The target is a DUF1858 domain-containing protein from a Candidatus Pacearchaeota archaeon.

Target sequence: MVGKLITKDTILMEAIEKYPGIAVVLTGYGLHCVGCHFSNMDTIKSGAKIHGLSDEEIEFMLKDVNKIALESVKNKKLDE

Starting antibody Fv, numbered sequentially along each chain: VH: EVQLVESGGGLVQPGGSLRLSCAASGFTFSRHIMVWVRQAPGKGLEWVAFILPNGDQKYYADTMKGRFTISRDNSKNTLYLQMNSLRAEDTAVYYCTRFVISPRERGVWGQGTLVTVSS VL: DIQMTQSPSSLSASVGDRVTITCSASSSDLIIYWYQQKPGKSPKPWIYRTSNLESGVPSRFSGSGSGTDFTLTISSLQPEDFATYYCQHISYNSLTFGQGTKVEIK

A model of the two together, with the target as the first chain:
Amino acid sequence: MVGKLITKDTILMEAIEKYPGIAVVLTGYGLHCVGCHFSNMDTIKSGAKIHGLSDEEIEFMLKDVNKIALESVKNKKLDE
Amino acid sequence: EVQLVESGGGLVQPGGSLRLSCAASGFTFSRHIMVWVRQAPGKGLEWVAFILPNGDQKYYADTMKGRFTISRDNSKNTLYLQMNSLRAEDTAVYYCTRFVISPRERGVWGQGTLVTVSS
Amino acid sequence: DIQMTQSPSSLSASVGDRVTITCSASSSDLIIYWYQQKPGKSPKPWIYRTSNLESGVPSRFSGSGSGTDFTLTISSLQPEDFATYYCQHISYNSLTFGQGTKVEIK
């Protein structure tokens, strides 16, 4: 799906590994990924819930995360 | 209340060095992206650098690379900007701000500290 | 990398006028923020994520946009709206401000 590289069910640590640039958005919403211990099975939704985000906040975060992920794919293509 | 207080500004000669500090209170400093922004007299806002929570990831505007170093000490709730090889064009008010996206927390700006680079 | 261009650089308008400030980006799919700054004061967060008003911002302000073009609109200009407005984008490795739009009241 163009424009939706990451969903609420995407594994959080896999998303960060694939799109390192989303760390800025995650941190901006309060998921301080370096200071938090996430399991390999935490999804975007479950990781956000651990940090107290509401369903509405998760929806906003996913939209912004996908914008940054798309931006990083564009930049990666230019660098290759 | 969330507060950011910059200090360390002053008059310095070209080629000199200066270290700015930003004391943070009223929030969990170690969880936030911190940012330096400057504004030359009569000019617009110019991003200088930002730093992620643990201090390992630092990003700089192209014009600042090699001369300025952003850092943080989470045990002291303090953000720093080390400025070396200062030039007249570095004269500005330097603001400390935290970056947030969530509606539950506000972006907060300090009142700024003036750096004047003049012979 | 991403360049943000505001238009106009300055404008003069009368109380009651509709004012529109444009921010154009060199790339699409950006997260856009707006700030208000009055002379001698620190910038204030004004609009976050394109269209959401910060707490305390009057309803006469609105934000919109998509792709590369974003706007801040004041539906009926008031004397207290005299300020400079900045758009801003954050990327994974950079944070970029537009050059600002100074709004003066005639």
């Amino acid at each position: 799906m163009v424009g939706k590289l990451i969903t609420k069910d995407t594994i959080l640590m896999e998303a960060i590994e694939k799109y390192p640039g989303i760390a800025v958005v995650l941190t901006g919403y309060g998921l301080h990924c370096v200071g938090c211990h996430f399991s390999n099975m935490d999804t975007i939704k479950s990781g956000a819930k651990i940090h107290g985000l509401s369903d509405e906040e998760i929806e906003f975060m996913l939209k912004d995360v996908n914008k940054i992920a798309l931006e990083s794919v564009k930049n990666k293509k230019l660098d290759e | 209340e969330v507060q950011l207080v910059e200090s360390g500004g002053g008059l310095v000669q070209p080629g000199g060095s200066l270290r700015l500090s930003c004391a943070a209170s009223g929030f969990t400093f170690s969880r936030h992206i911190m940012v330096w922004v400057r504004q030359a007299p009569g000019k617009g806002l110019e991003w200088v650098a930002f730093i992620l929570p643990n201090g390992d990831q630092k990003y700089y505007a192209d014009t600042m690379k090699g001369r300025f170093t952003i850092s943080r000490d989470n045990s002291k709730n303090t953000l720093y900007l080390q400025m070396n090889s200062l030039r007249a064009e570095d004269t500005a008010v330097y603001y400390c701000t935290r970056f947030v996206i969530s509606p539950r927390e506000r972006g907060v700006w300090g009142q700024g500290t003036l750096v004047t680079v003049s012979s | 990398d991403i360049q943000m261009t505001q238009s106009p650089s300055s404008l003069s308008a009368s109380v009651g006028d509709r004012v529109t400030i444009t921010c154009s980006a060199s790339s699409s799919d950006l997260i856009i923020y707006w700030y208000q700054q009055k002379p001698g004061k620190s910038p204030k967060p004004w609009i976050y994520r394109t269209s959401n008003l910060e707490s305390g911002v009057p309803s006469r302000f609105s934000g919109s946009g998509s792709g590369t073009d974003f706007t801040l609109t004041i539906s009926s200009l008031q004397p207290e709206d005299f300020a400079t407005y900045y758009c801003q984008h954050i990327s994974y490795n950079s944070l970029t401000f537009g050059q600002g739009t100074k709004v003066e009241i005639k």

All structures and binding outcomes here are computed predictions, not measurements.

## Variant 1

Heavy-chain I33F and I101V come with light-chain S27D. I33 rests on target V24 and T27, I101 lies against target V25, G28 and Y29, and S27 has no steady contact. Predicted affinity falls far below that of the starting design, our first reference. No reliable pose emerges, but a ring may crowd position 33, and valine may be too short at 101.

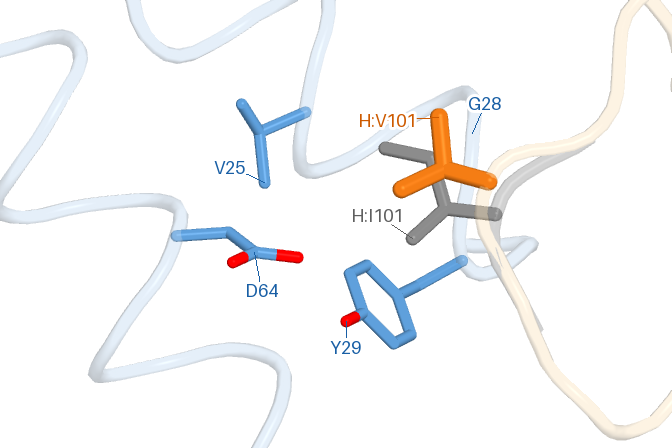
Heavy-chain I101V is overlaid on the reference pose near target V25, G28 and Y29, with the old side chain gray, the new one orange and target residues blue. Throughout, dashed lines are the polar contacts of just the one model drawn; the text follows the consensus of the predictions, so the two can differ.

## Variant 2

Heavy-chain L52D and P53N join light-chain Y92E. L52 grazes target A23 and V24, P53 contacts target T27, and Y92 covers target G21. The predicted consequence is much worse binding. The complex cannot be modelled confidently, though placing charges beside this largely nonpolar surface is plausibly costly.

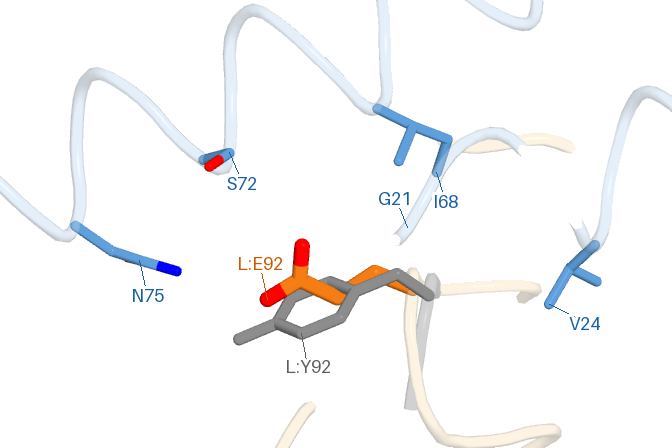
Light-chain Y92E is shown with target G21, V24, I68, S72 and N75.

## Variant 3

Heavy-chain I33H removes the isoleucine on target V24 and T27. Light-chain I31R and H89K replace residues that pack against target D64 and I68 and brush target E71, respectively. Modelled binding shows a large loss relative to the reference, with no dependable pose. Nearby target acids might seem to invite positive charges, but losing two hydrophobic side chains may outweigh any attraction.

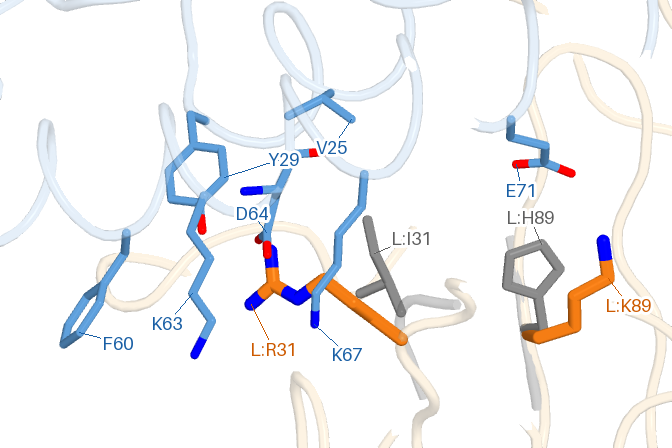
Light-chain I31R and H89K are overlaid on the reference pose near target D64, K67 and E71.

## Variant 4

Heavy-chain V100I and light-chain L30V alter residues that only skim target G28 and K67, respectively. Predicted binding holds, and the reference stays. Both contacts remain marginal, which probably explains the tolerance. Elsewhere, heavy-chain F99 takes over from light-chain I90 on target V24, and light-chain Y92 reaches target I68.

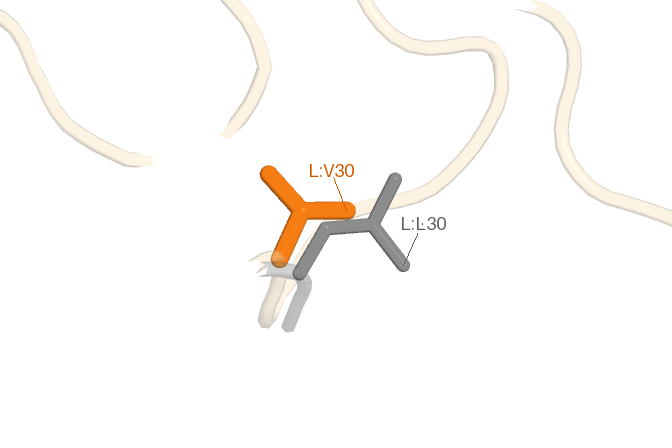
Light-chain L30V is shown, with no target residue close enough to draw.

## Variant 5

The light chain receives R49W and I90W. In CDR-L2, R49 hydrogen-bonds to target Y29, leans on F60 and forms a salt bridge with D64, while I90 contacts target V24. Together, the mutations severely compromise predicted affinity. No trustworthy pose results. Tryptophan cannot reproduce a salt bridge, and two large rings may not fit.

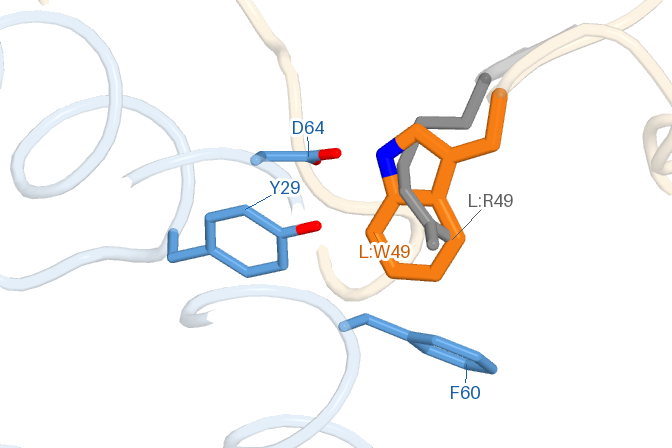
Light-chain R49W is overlaid on the reference pose near target Y29, F60 and D64.

## Variant 6

The heavy chain takes R31D, F99L and I101M. R31 packs against and hydrogen-bonds to target H32, F99 has no steady contact, and I101 lies on target V25, G28 and Y29. Predicted affinity improves, making this the reference.

D31 still packs on target H32 and bonds to it through the backbone, while L99 grazes target V24 and G28. M101 keeps isoleucine's contacts, including a backbone hydrogen bond to target G28, and light-chain I90 leaves target V24. Flexible methionine may fit the helix surface better, but no single mutation can be credited.

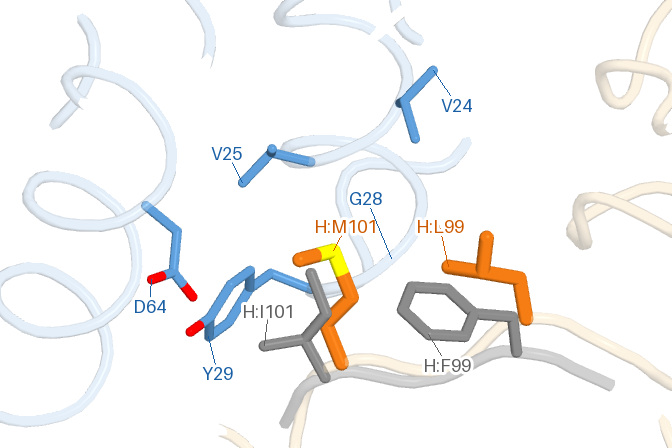
Heavy-chain I101M and F99L are shown with target V24, V25, G28, Y29 and D64.

## Variant 7

Heavy-chain R104E accompanies light-chain S91M. R104 forms a salt bridge with target E57 and bonds to the target G52 backbone, while S91 hydrogen-bonds to target E71. Here the prediction is far weaker binding, without a credible pose. Glutamate would probably repel target E57, and methionine lacks serine's hydroxyl.

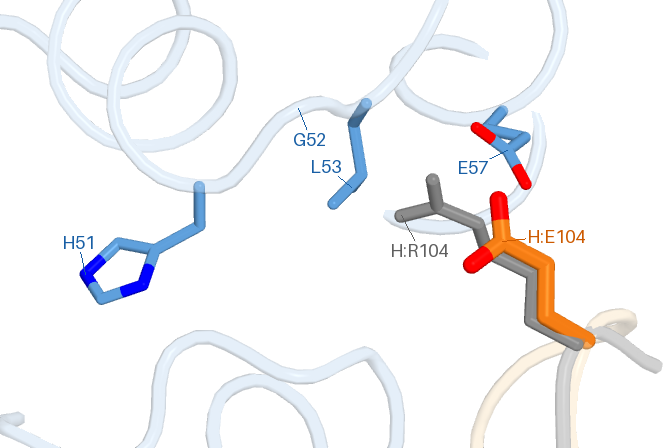
Heavy-chain R104E is overlaid on the reference pose near target G52, L53 and E57.

## Variant 8

Light-chain L30F and I31V change neighbors in CDR-L1. L30 just reaches target K67, whereas I31 sits against target D64, K67 and I68. Modelled binding shows a loss against the reference.

F30 gains packing on target K67, I68 and E71 and a backbone hydrogen bond to K67. However, V31 only brushes target D64, and light-chain S91 loses its bond to target E71. The new contacts apparently do not repay those lost.

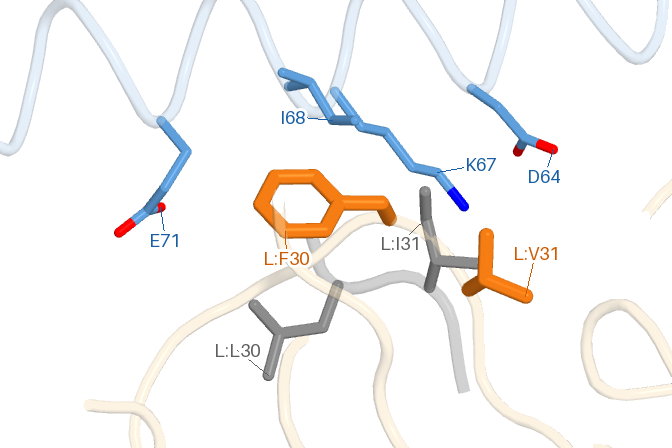
Light-chain L30F and I31V are shown with target D64, K67, I68 and E71.

## Variant 9

Heavy-chain V100P and light-chain S28V replace residues in glancing contact with target G28 and K74, respectively. Predicted binding worsens sharply, and the pose is uncertain. Such faint contacts do not explain this. Since position 100 accepts isoleucine, proline's backbone constraint on CDR-H3 is one possible cause.

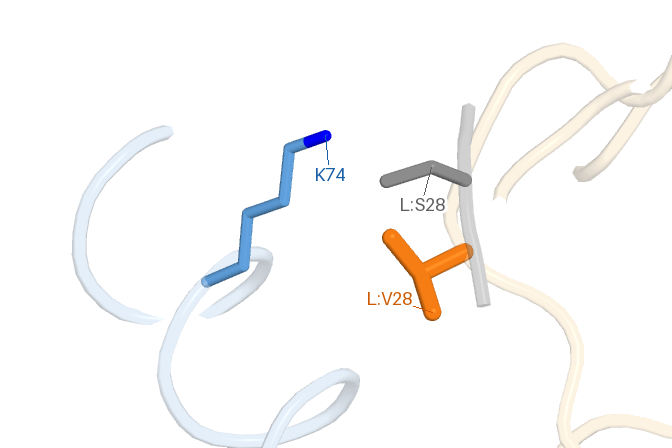
Light-chain S28V is shown with target K74.

## Variant 10

Heavy-chain N54D and G107Q alter positions with no steady target contact in the reference. The pair raises predicted affinity and is carried forward.

Neither new residue engages the target steadily, but heavy-chain S102 gains a hydrogen bond to target E57, and heavy-chain R104 gains one to the target Y29 backbone. The benefit may be indirect, perhaps a better-seated CDR-H3.

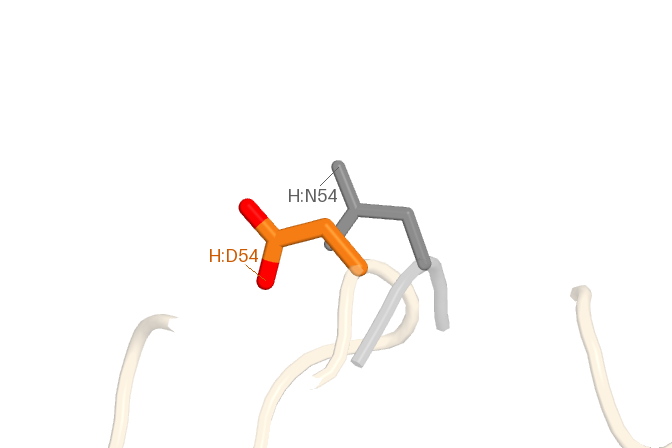
Heavy-chain N54D is shown, with no target residue close enough to draw.

## Variant 11

Heavy-chain S102K and R104L come with light-chain I90F. S102 bonds to target G28 and E57, R104 to target Y29 and E57, and I90 grazes target I68. Predicted affinity is badly compromised.

K102 retains only packing on target Y29, and L104 has no steady contact. F90 reaches target V24, but heavy-chain M101 leaves target D64 and light-chain Y92 leaves target S72. Dismantling CDR-H3's polar network is the likeliest cause.

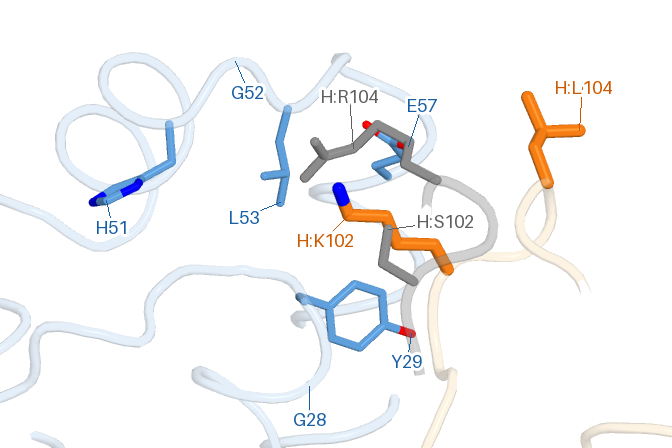
Heavy-chain S102K and R104L are shown with target G28, Y29 and E57.

## Variant 12

The heavy chain takes D31K, M101F and S102T. D31 bonds to target H32, M101 spans target V25, G28, Y29 and D64, and S102 bonds to target G28 and E57. The predicted consequence is worse binding.

K31 and T102 keep their packing but lose those hydrogen bonds, and F101 misses target D64. Heavy-chain R104 switches its backbone partner from target Y29 to G52. Even threonine, which keeps a hydroxyl, may be too bulky for this loop geometry.

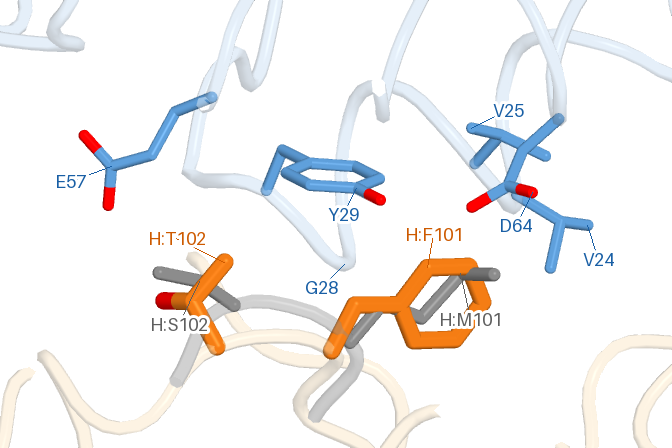
Heavy-chain M101F and S102T are shown with target V25, G28, Y29, E57 and D64.

## Variant 13

Heavy-chain I33M and P53Q join light-chain R49W. I33 contacts target V24 and T27, P53 also meets T27, and R49 now engages target Y29 and F60. Modelled binding falls far short of the reference, with no convincing pose. Each position has already been changed in a heavily penalized variant, but never alone, so the cause remains unresolved.

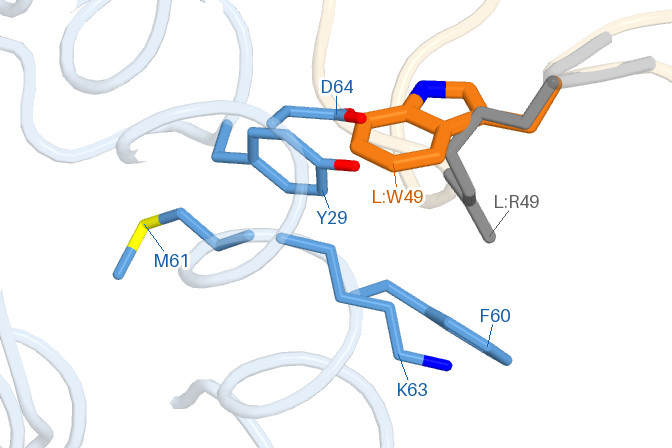
Light-chain R49W is overlaid on the reference pose near target Y29, F60 and D64.

## Variant 14

Heavy-chain I33V shortens the side chain on target V24 and T27. Light-chain Y92L replaces a ring now spanning target G21, I68, E71 and S72. Predicted binding worsens greatly.

V33 keeps both partners, and L92 loses target I68 while adding a backbone bond to E71. Elsewhere, hydrogen bonds vanish from heavy-chain S102 to target E57 and from light-chain S91 to target E71, and heavy-chain R104 again trades target Y29 for G52. Smaller side chains may let the whole interface shift.

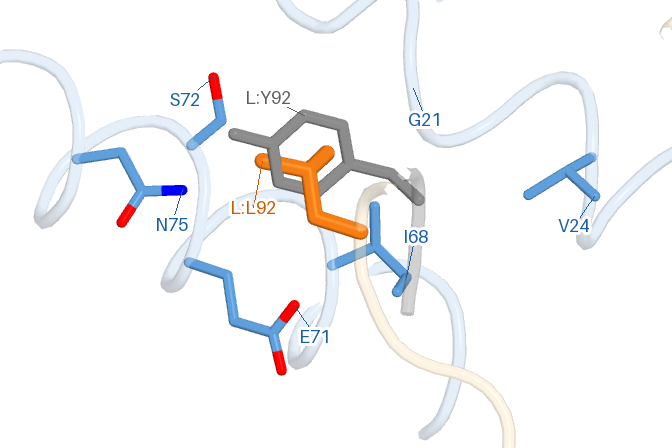
Light-chain Y92L is shown with target G21, I68, E71 and S72.

## Variant 15

Light-chain S91D and Y92N replace the CDR-L3 serine bonded to target E71 and the tyrosine covering target G21, I68, E71 and S72. They give a lower predicted affinity.

D91 merely brushes target I68, N92 keeps only target G21, and heavy-chain M101 loses target D64. Aspartate probably repels target E71, and asparagine cannot cover as much surface as a ring.

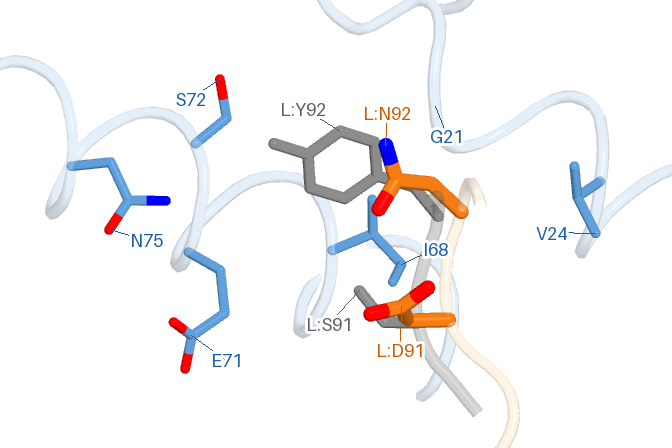
Light-chain S91D and Y92N are shown with target G21, I68, E71 and S72.

## Variant 16

Heavy-chain L52N and L99F replace two leucines, the first grazing target A23 and V24, the second target V24 and G28. Predicted affinity improves, and this becomes the reference.

N52 has no steady contact, while the restored F99 now packs against target V24 and G28. Glycine leaves room for a ring to approach the helix, which may explain the gain, although L52N could contribute. This also cautions against crediting F99L in variant 6.

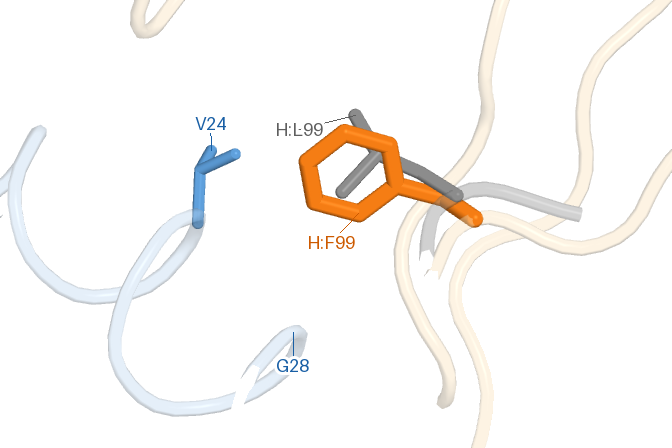
Heavy-chain L99F is shown with target V24 and G28.

## Variant 17

Heavy-chain S30R and S102A accompany light-chain S91Q. S30 has no steady contact, S102 bonds to target G28 and E57, and S91 bonds to target E71. The prediction is weaker binding.

R30 makes no steady contact, and A102 keeps the backbone bond to target G28 but loses E57. Heavy-chain R104 moves from target Y29 to G52. Q91 bonds to and packs on target E71, and light-chain R49 regains target D64, but light-chain Y92 loses target I68 and E71. The missing hydroxyl and displaced ring probably outweigh the gains.

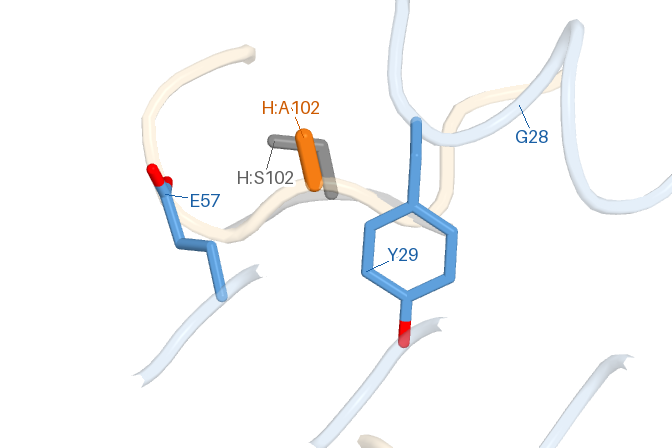
Heavy-chain S102A is shown with target G28, Y29 and E57.

## The final design

Variant 16 is the best overall, carrying heavy-chain R31D, L52N, N54D, I101M and G107Q with an unchanged light chain. It is predicted to bind far better than the start, with moderate confidence in the modelled interface.

Final sequence: VH: EVQLVESGGGLVQPGGSLRLSCAASGFTFSDHIMVWVRQAPGKGLEWVAFINPDGDQKYYADTMKGRFTISRDNSKNTLYLQMNSLRAEDTAVYYCTRFVMSPRERQVWGQGTLVTVSS VL: DIQMTQSPSSLSASVGDRVTITCSASSSDLIIYWYQQKPGKSPKPWIYRTSNLESGVPSRFSGSGSGTDFTLTISSLQPEDFATYYCQHISYNSLTFGQGTKVEIK

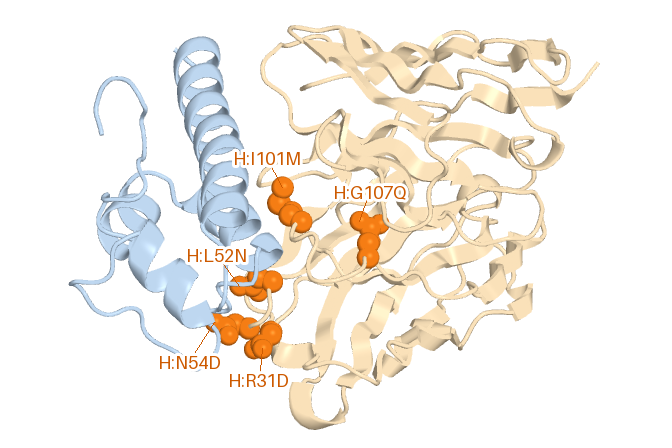
The final complex shows the target in pale blue and the binder in pale orange, with side chains that differ from the start as orange spheres.

## What this target wants

The predictions favor well-fitted hydrophobic side chains over the target helix bearing V24, V25, T27, G28 and Y29, supplied by heavy-chain I33, F50, P53, F99 and M101. Light-chain I31 and Y92 extend this packing along the target helix containing I68, where a full-sized aliphatic residue and an aromatic ring appear preferred.

Around that core, the models favor precise polar partners. The small hydroxyl of heavy-chain S102 and the positive charge of R104 meet target E57, while backbone hydrogen bonds hold CDR-H3 against target G28. Heavy-chain D31 meets target H32. Light-chain R49, S91 and D29 pair with target Y29, E71 and K74, respectively.

The predictions discourage acids facing target E57 or E71, replacing heavy-chain I33 or S102, shrinking light-chain I31 or Y92, tryptophan at light-chain 49 and proline at heavy-chain 100. Because every variant combines mutations, these preferences are inferences rather than isolated effects.